Target, bacteriophage lambda head decoration protein D: MANDRNTPRRDGLGLRLPVAAGVRLYAGRMVGVNADGNAVPGGSPAAVAIVGIAQEQIDNRDGTAGAQSIDVRRGTFQLKPAAAGITLAAYGKRVKATDDESVALVGEDAAAIVAGTVRDVDADGVWVEF

Starting antibody Fv: VH: QVQLVQSGAEVKKPGSSVKVSCKASGGTGSDIANSWVRQAPGQGLEWMGSIIPIVDTANYAQKFQGRVTITADESTSTAYMELSSLRSEDTAVYYCARKDIPQVHHWGQGTLVTVSS VL: DIQMTQSPSSVSASVGDRVTITCRASQGVSYDLNWYQQKPGKAPKLLIYAASSLQSGVPSRFSGSGSGTDFTLTISSLQPEDFATYYCQQVYRYSTFGQGTKVEIK

Co-folded model of the target and the binder:
């Protein structure tokens, strides 16, 4: 007779990144990386990629690059819509960061730095998979 | 300690493509950025683009947009740069550069690509 | 693209001289500025990262300063092995190198 199995799982979504010189990162906000791979605020002009959500606050405003590191998590998180017009019809569409907590649809902007993909929209915000 | 070994020199005809590899070996570092930089004979350094391997996202200098593709294969610790529609002015030494956590920088030995008709 | 302008294009100096090279960005790049040394036939060697941080193994006679748009590399007492070309590189938004400064020994 077969029985149920308690199968462990793991998501593999944590990252630890060096923080750029002269920046401050806040828990729960989007994190990007600059061309050297150092963490910067999501939506920063320096961000060439968005990597996920900061798990802690790191204040590196007086530090060199890499003097501190930050835990960043990937996965699906709720972000603010930067403007009206992100509805459930946007499921599966790509978004960009407009600042470190807000997103907008990429639309036809071929130069946009994609933050992630819309997975849900509800009264509280836009669920984005990073 | 990480060593970056690039593929060998190539001679190409105009209009063709070249793909240069850059394999990391001997190291334990965490790769967070890979860049490609070229240098034409007697000229300065020119950044072509980079890739952030964690999110597989590449970015290119405007000059090379549409002609260059940068990729990374984390399973083999190898980065690639492919440049298409080659012209004689693309004759240069092509360098790969890699940054590992925390602030460890590595450069490959360079790959001479000669484009001649 | 952010343009990086180095000054001077070349400098002739004697061993023991203080050499100063400047780099100006067309727009602010925070502290995201690297300095490299390159000798003929060799890959570039990182000297300074994050505007002022000395890379491991680089002699202390090299120093960097600045932020935003104006940056300086200083060699406090030029040595014979410092005969090379020096480049700045911004890594703030994509990346751009300066055109280079050749340091020649008189």
């Amino acid at each position: 007779m077969a029985n149920d199995r308690n199968t462990p799982r793991r998501d593999g979504l944590g990252l630890r990144l060096p923080v750029a010189a002269g920046v401050r990162l806040y828990a729960g906000r989007m994190v990007g990386v600059n061309a050297d791979g150092n963490a910067v605020p999501g939506g920063s002009p320096a961000a060439v990629a968005i990597v996920g959500i900061a798990q802690e606050q790191i204040d590196n405003r007086d530090g060199t690059a890499g003097a501190q590191s930050i835990d960043v998590r990937r996965g699906t998180f709720q972000l603010k819509p930067a403007a009206a017009g992100i509805t459930l019809a946007a499921y599966g569409k790509r978004v960009k960061a407009t600042d470190d907590e807000s997103v907008a649809l990429v639309g036809e902007d071929a130069a946009a730095i994609v933050a992630g993909t819309v997975r849900d929209v509800d009264a509280d915000g836009v669920w984005v998979e990073f | 300690q990480v060593q970056l070994v690039q593929s060998g020199a190539e001679v190409k005809k105009p209009g063709s493509s070249v793909k240069v590899s850059c394999k990391a070996s001997g190291g334990t570092g965490s790769d967070i950025a890979n860049s490609w930089v070229r240098q034409a004979p007697g000229q300065g350094l020119e950044w072509m683009g980079s890739i952030i391997p964690i999110v597989d996202t590449a970015n290119y200098a405007q000059k090379f947009q549409g002609r260059v593709t940068i990729t990374a294969d984390e399973s083999t610790s190898t980065a690639y740069m492919e440049l298409s529609s080659l012209r004689s002015e693309d004759t240069a030494v092509y360098y790969c550069a890699r940054k590992d956590i925390p602030q460890v920088h590595h450069w490959g030995q360079g790959t001479l690509v000669t484009v001649s008709s | 693209d952010i343009q990086m302008t180095q000054s001077p294009s070349s400098v002739s100096a004697s061993v023991g001289d203080r050499v100063t090279i400047t780099c100006r960005a067309s727009q602010g790049v925070s502290y995201d500025l690297n300095w490299y040394q390159q000798k003929p036939g060799k890959a570039p060697k990182l000297l300074i990262y994050a505007a002022s941080s000395l890379q491991s193994g680089v002699p202390s006679r090299f120093s960097g300063s600045g932020s935003g748009t104006d940056f300086t590399l200083t060699i406090s007492s030029l040595q014979p092995e410092d005969f090379a070309t020096y480049y700045c590189q911004q890594v703030y938004r994509y990346s751009t190198f300066g055109q280079g400064t050749k340091v020649e020994i008189k």

The site combined strand residues of the target, including R16 to P18, V33, N38 and V48 to V51, with loops bearing A35, D36, P45 to A47 and T64 to G66. Much of it was small or nonpolar, with target D36 and N38 supplying a polar patch. Numbering runs sequentially along each chain, and binder residues are marked VH or VL. The structures were predicted and the binding outcomes computed from them; nothing was measured.

Following VH I101->V and VL Y49->K, the complex showed greatly impaired predicted binding. VH I101 had rested on target P18, and VL Y49 had grazed target A65. Valine shortens the reach and lysine brings charge to a nonpolar contact, but the mutant could not be placed reliably enough to test either explanation.

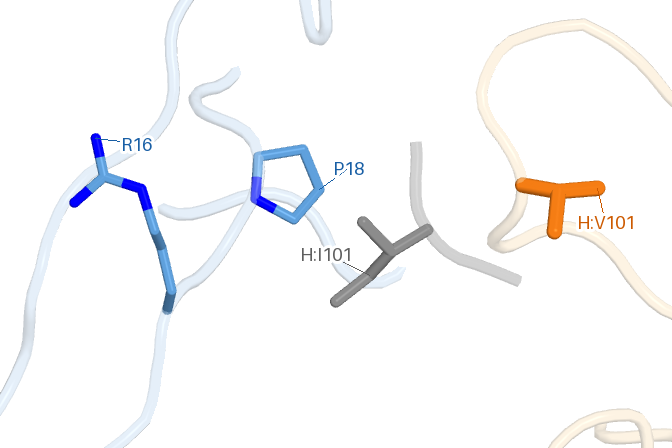
VH I101->V near target R16 and P18, with the old side chain gray, the new one orange and the target's residues blue. Dashes in these pictures mark polar contacts in a single prediction; a bond that most other predictions lack is treated as absent in the text.

Within the binder, VH I52->T, V55->Y and K99->L sharply decreased predicted affinity. VH I52 and V55 had lain against target V33 and V51, while VH K99 hydrogen-bonded to the target's D36 backbone and N38. The new pose was uncertain, but a leucine side chain cannot make those bonds.

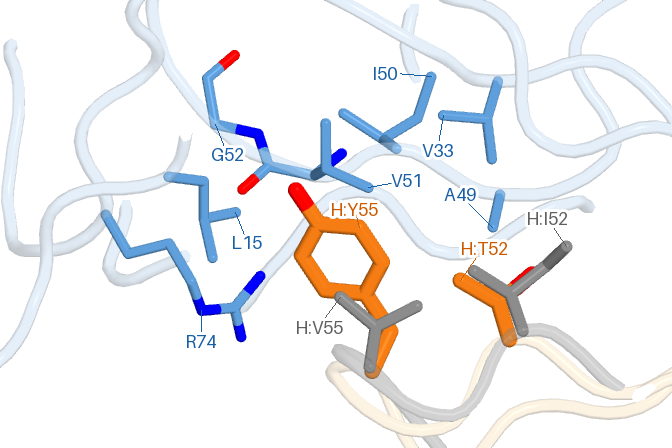
VH V55->Y and I52->T, overlaid on the earlier pose, near target V33, A49 and V51.

VH I54->V with N59->E was a probable large impairment. VH I54 had touched target L15, and VH N59 had hydrogen-bonded to the backbone of target V48. No dependable structure emerged; the shorter valine, or glutamate's inability to donate a hydrogen bond, may have been responsible.

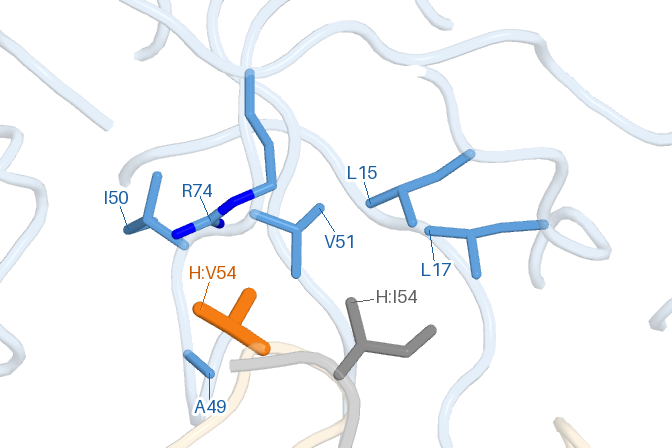
VH I54->V, overlaid on the earlier pose, near target L15, L17 and V51.

The computed interface for VH K99->R with VL Y31->K was likely worse than that of the best design so far. Arginine kept the positive charge, though in a bulkier group, and VL lost the ring that had covered target A21 and G22. With the pose unresolved, the two effects could not be separated.

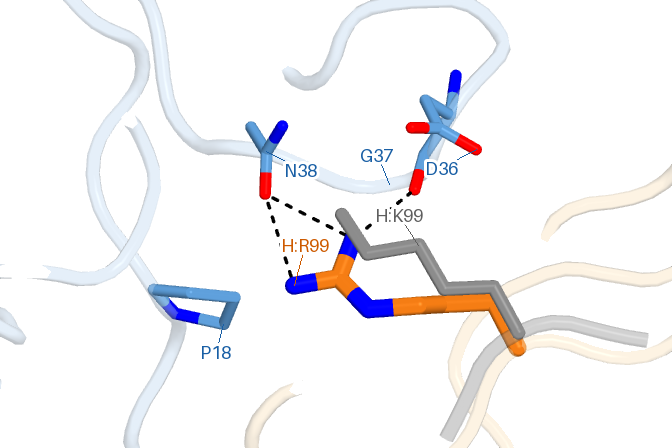
VH K99->R near target D36, G37 and N38.

Judged against the best design so far, VH Q103->S with VL Y31->I and V91->Y conferred much weaker predicted binding. VH Q103 had hydrogen-bonded to target N38, and VL V91 had sat against target D36. Serine may have been too short and tyrosine too large, although the model settled on no clear arrangement.

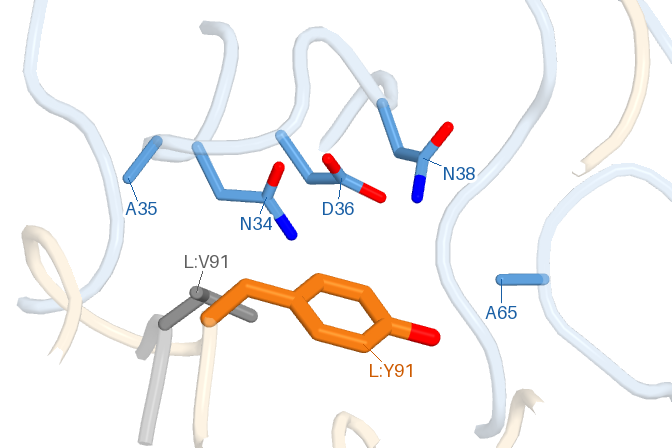
VL V91->Y near target A35, D36 and N38.

Following VH T57->I and K99->L with VL A50->W, modelled binding fell steeply. VH T57 and VL A50 had met target A49 and A65, respectively. The placement was again unreliable, but the mutations added bulk at close contacts and removed the amine serving target D36 and N38.

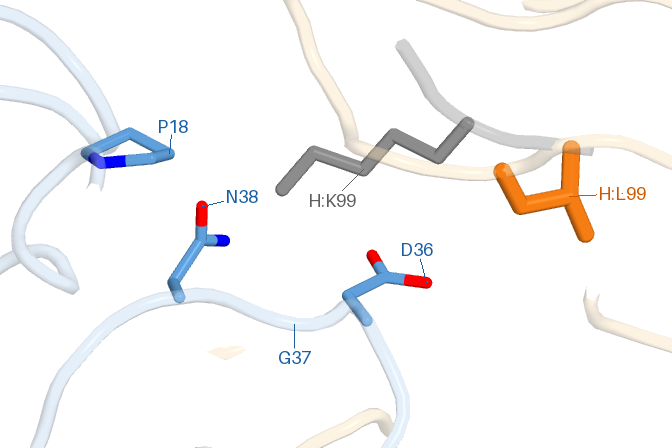
VH K99->L, overlaid on the earlier pose, near target D36, G37 and N38.

VH V55->I with VL Y92->G increased the binder's predicted affinity. VH I55 kept the contact with target V51 while offering more hydrocarbon. VL Y92 had leaned on target P45 and A46; glycine instead made a backbone-to-backbone hydrogen bond with target A35. VL R93 traded its bond to target P45 for a backbone pairing with A46, and VH I52 gained target A35, while VH T57 and I101 loosened their hold.

Removing the ring plausibly let the VL loop settle closer, though neither mutation was tested alone. Both were carried forward in the new best design so far.

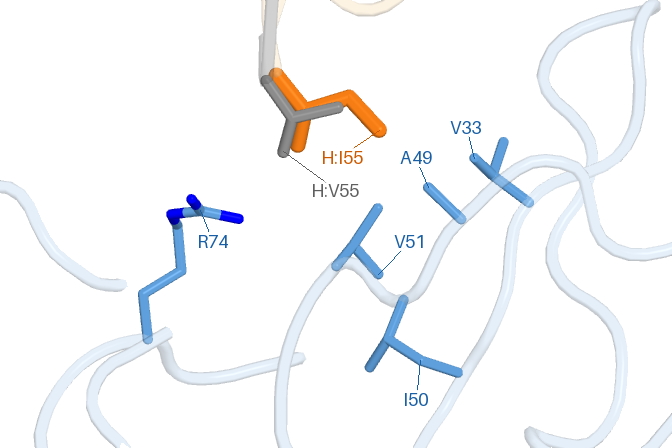
VH V55->I near target V33, A49 and V51.

VH I32->L with H105->T was a probable large setback. VH I32 had packed against target P18 and G37, whereas VH H105 had no lasting contact. The mutant's position was uncertain, and the contacts did not explain the loss.

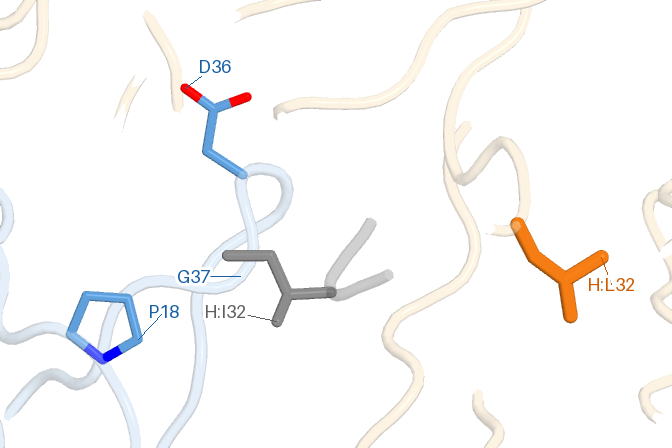
VH I32->L, overlaid on the earlier pose, near target P18, D36 and G37.

The computed interface for VH K99->N with VL A50->S and R93->Y was likely far poorer than that of the best design so far. VL R93 had stretched along target A46 to V48 and hydrogen-bonded to the backbone of target A111 and A112. No trustworthy pose was found, but two long, positive hydrogen-bond donors had gone at once, probably at a cost.

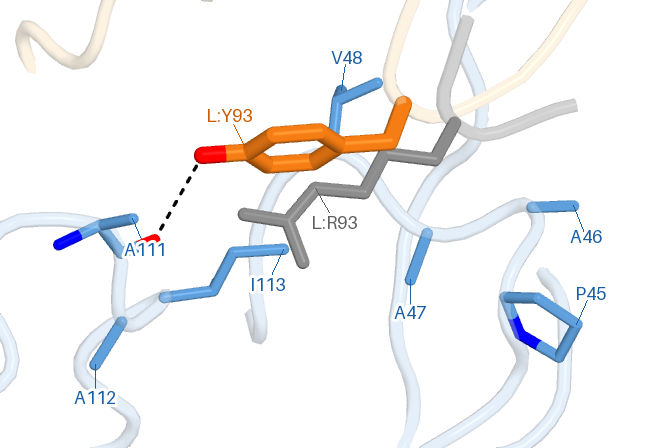
VL R93->Y near target A46, V48, A111 and A112.

Against the best design so far, VH I52->V with Q103->E conferred diminished predicted binding. Valine only brushed target V33 and A35, where isoleucine had packed firmly. Glutamate lost the hydrogen bond to target N38 and scarcely reached target A65. Even these conservative mutations loosened both contacts, suggesting a close requirement for length at VH 52 and for an amide at VH 103.

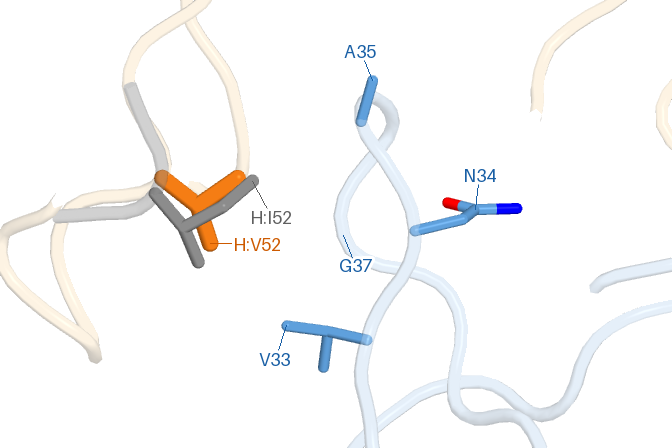
VH I52->V near target V33, N34 and A35.

Following VH I52->L with VL D32->V and Y49->L, the complex showed far weaker modelled binding and no well-defined pose. VL D32 had skimmed target A20 and A21, and VL Y49 by now rested on target A65. Leucine matches isoleucine in size but branches differently, so shape may have mattered beside target V33.

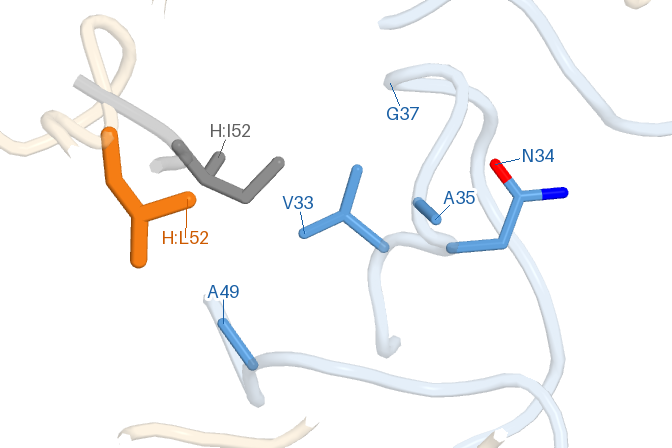
VH I52->L near target V33, A35 and A49.

Within the binder, VH I52->S with K99->Y greatly reduced expected affinity. The pose was undetermined, but serine offers little to the nonpolar target V33 and A35, and tyrosine lacks the positive charge that suits target D36.

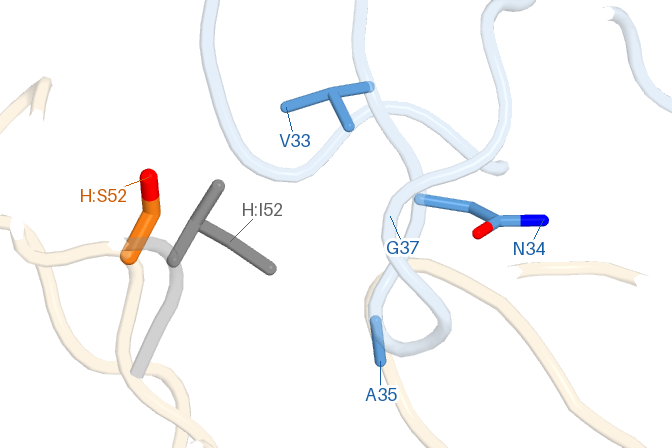
VH I52->S, overlaid on the earlier pose, near target V33 and A35.

VH S35->I, I55->E and I101->Y together were a probable severe impairment. VH S35 had only light contact with target A35, as did VH I101 with target R16 and P18. The model could not place this mutant with confidence. One plausible cost was putting a carboxylate where VH I55 had covered the hydrophobic target V51.

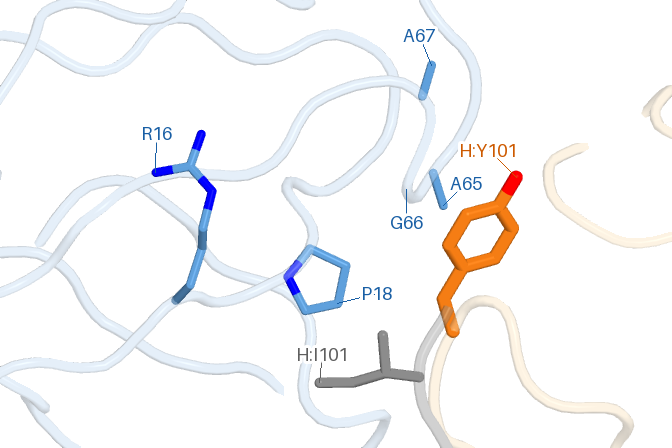
VH I101->Y, overlaid on the earlier pose, near target R16 and P18.

The computed interface for VH I101->F with VL G92->Y was likely much worse than that of the best design so far. Restoring the VL tyrosine may have disturbed the backbone bond to target A35. Without a reliable structure, the part played by the phenylalanine, near target P18, remained unknown.

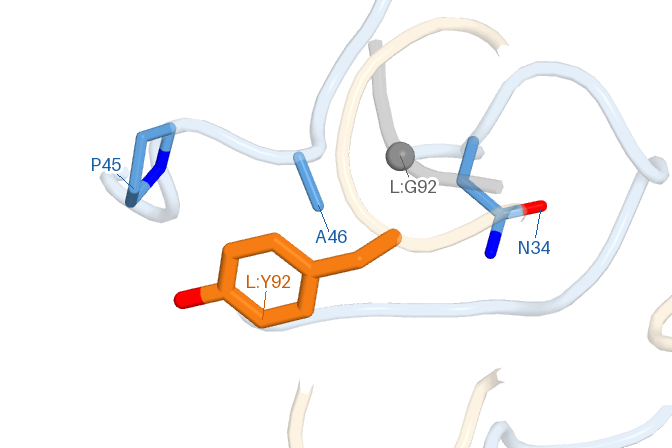
VL G92->Y, overlaid on the earlier pose, near target N34, P45 and A46.

Judged against the best design so far, VH D31->F, I32->L and I101->Y conferred improved predicted binding. VH Y101 lay across target R16, L17, P18 and S69 and hydrogen-bonded to S69, where isoleucine had hardly reached the surface. VH L32 kept target P18 but gave up G37, and VH F31, like the aspartate before it, made no steady contact. VH S50 gained a bond to the backbone of target A35, and VH I52 extended to target V48.

A ring with a hydroxyl suited that strand surface, yet VH Y101 and L32 had each appeared in a poorer mutant, so their value presumably depended on the accompanying mutations. All three were carried forward.

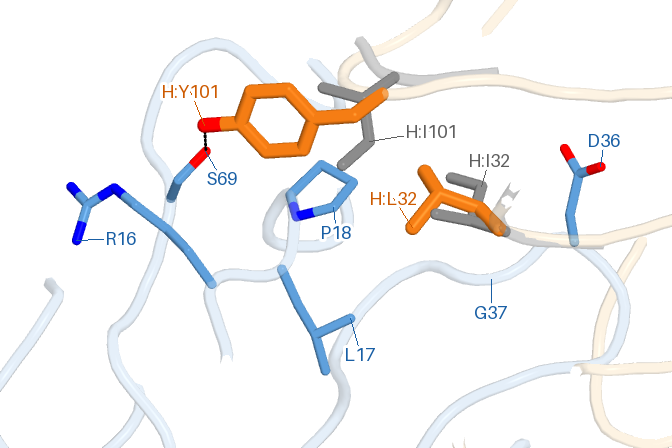
VH I101->Y and I32->L near target R16, L17, P18 and S69.

Following VH T57->S and P102->D, predicted binding was greatly impaired. The faint contact at VH 57 moved from target V48 to A49, and VH 102 lost touch with target P18. More tellingly, VH K99 lost its hydrogen bonds to target D36 and N38. The proline may have braced the loop, or the new aspartate may have competed for the lysine.

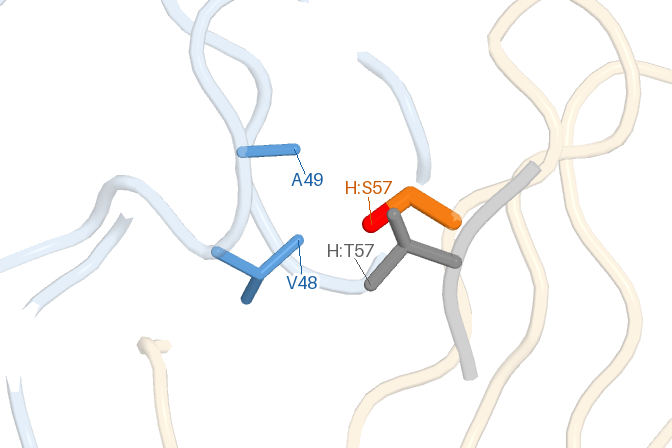
VH T57->S near target V48 and A49.

VH I52->Q with P102->W strongly decreased the binder's modelled affinity, and the pose became uncertain. Glutamine put a polar group where isoleucine had met target V33, A35 and V48, and losing the proline may again have unsettled the loop.

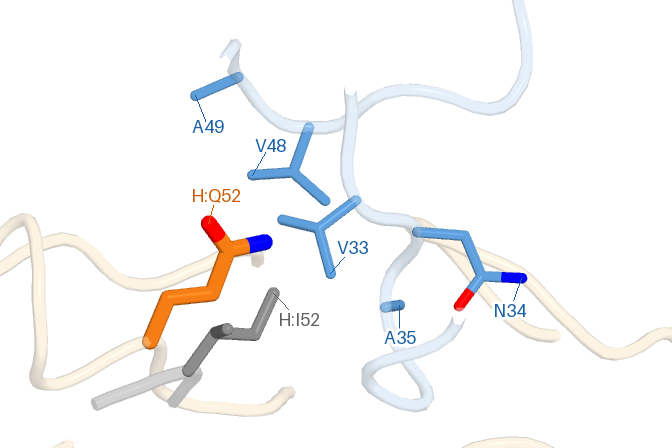
VH I52->Q, overlaid on the earlier pose, near target V33, A35 and V48.

The best design overall carried VH D31->F, I32->L, V55->I and I101->Y with VL Y92->G. Its interface was modelled with confidence, and its predicted binding was far better than that of the starting design.

Final sequences: VH: QVQLVQSGAEVKKPGSSVKVSCKASGGTGSFLANSWVRQAPGQGLEWMGSIIPIIDTANYAQKFQGRVTITADESTSTAYMELSSLRSEDTAVYYCARKDYPQVHHWGQGTLVTVSS VL: DIQMTQSPSSVSASVGDRVTITCRASQGVSYDLNWYQQKPGKAPKLLIYAASSLQSGVPSRFSGSGSGTDFTLTISSLQPEDFATYYCQQVGRYSTFGQGTKVEIK

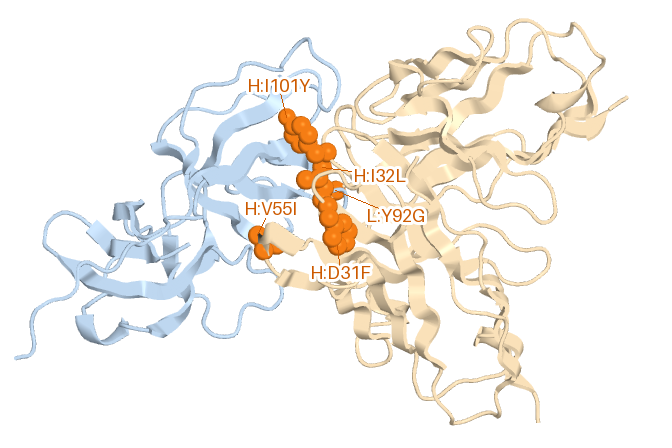
The whole final complex, with the target pale blue, the binder pale orange and the side chains that differ from the start as orange spheres.

The predictions favored a polar anchor flanked by closely fitted nonpolar side chains. At the anchor, VH K99 formed a salt bridge with target D36 and joined the amide of VH Q103 in hydrogen bonding to target N38. The patch around target V33, V48 and V51 suited isoleucines at VH 52, 54 and 55. Target R16 to P18 and S69 accepted tyrosine at VH 101, in company with VH F31 and L32. Glycine at VL 92 paired with the backbone of target A35, arginine at VL 93 reached that of target A111 and A112, and VL Y31 covered target A21 and G22.

The predictions disfavored replacing VH K99, I52, P102 or Q103, putting charge against the nonpolar patch, and adding bulk at VL 91 or 92. Because every mutant combined mutations, these preferences remain inferences about individual positions.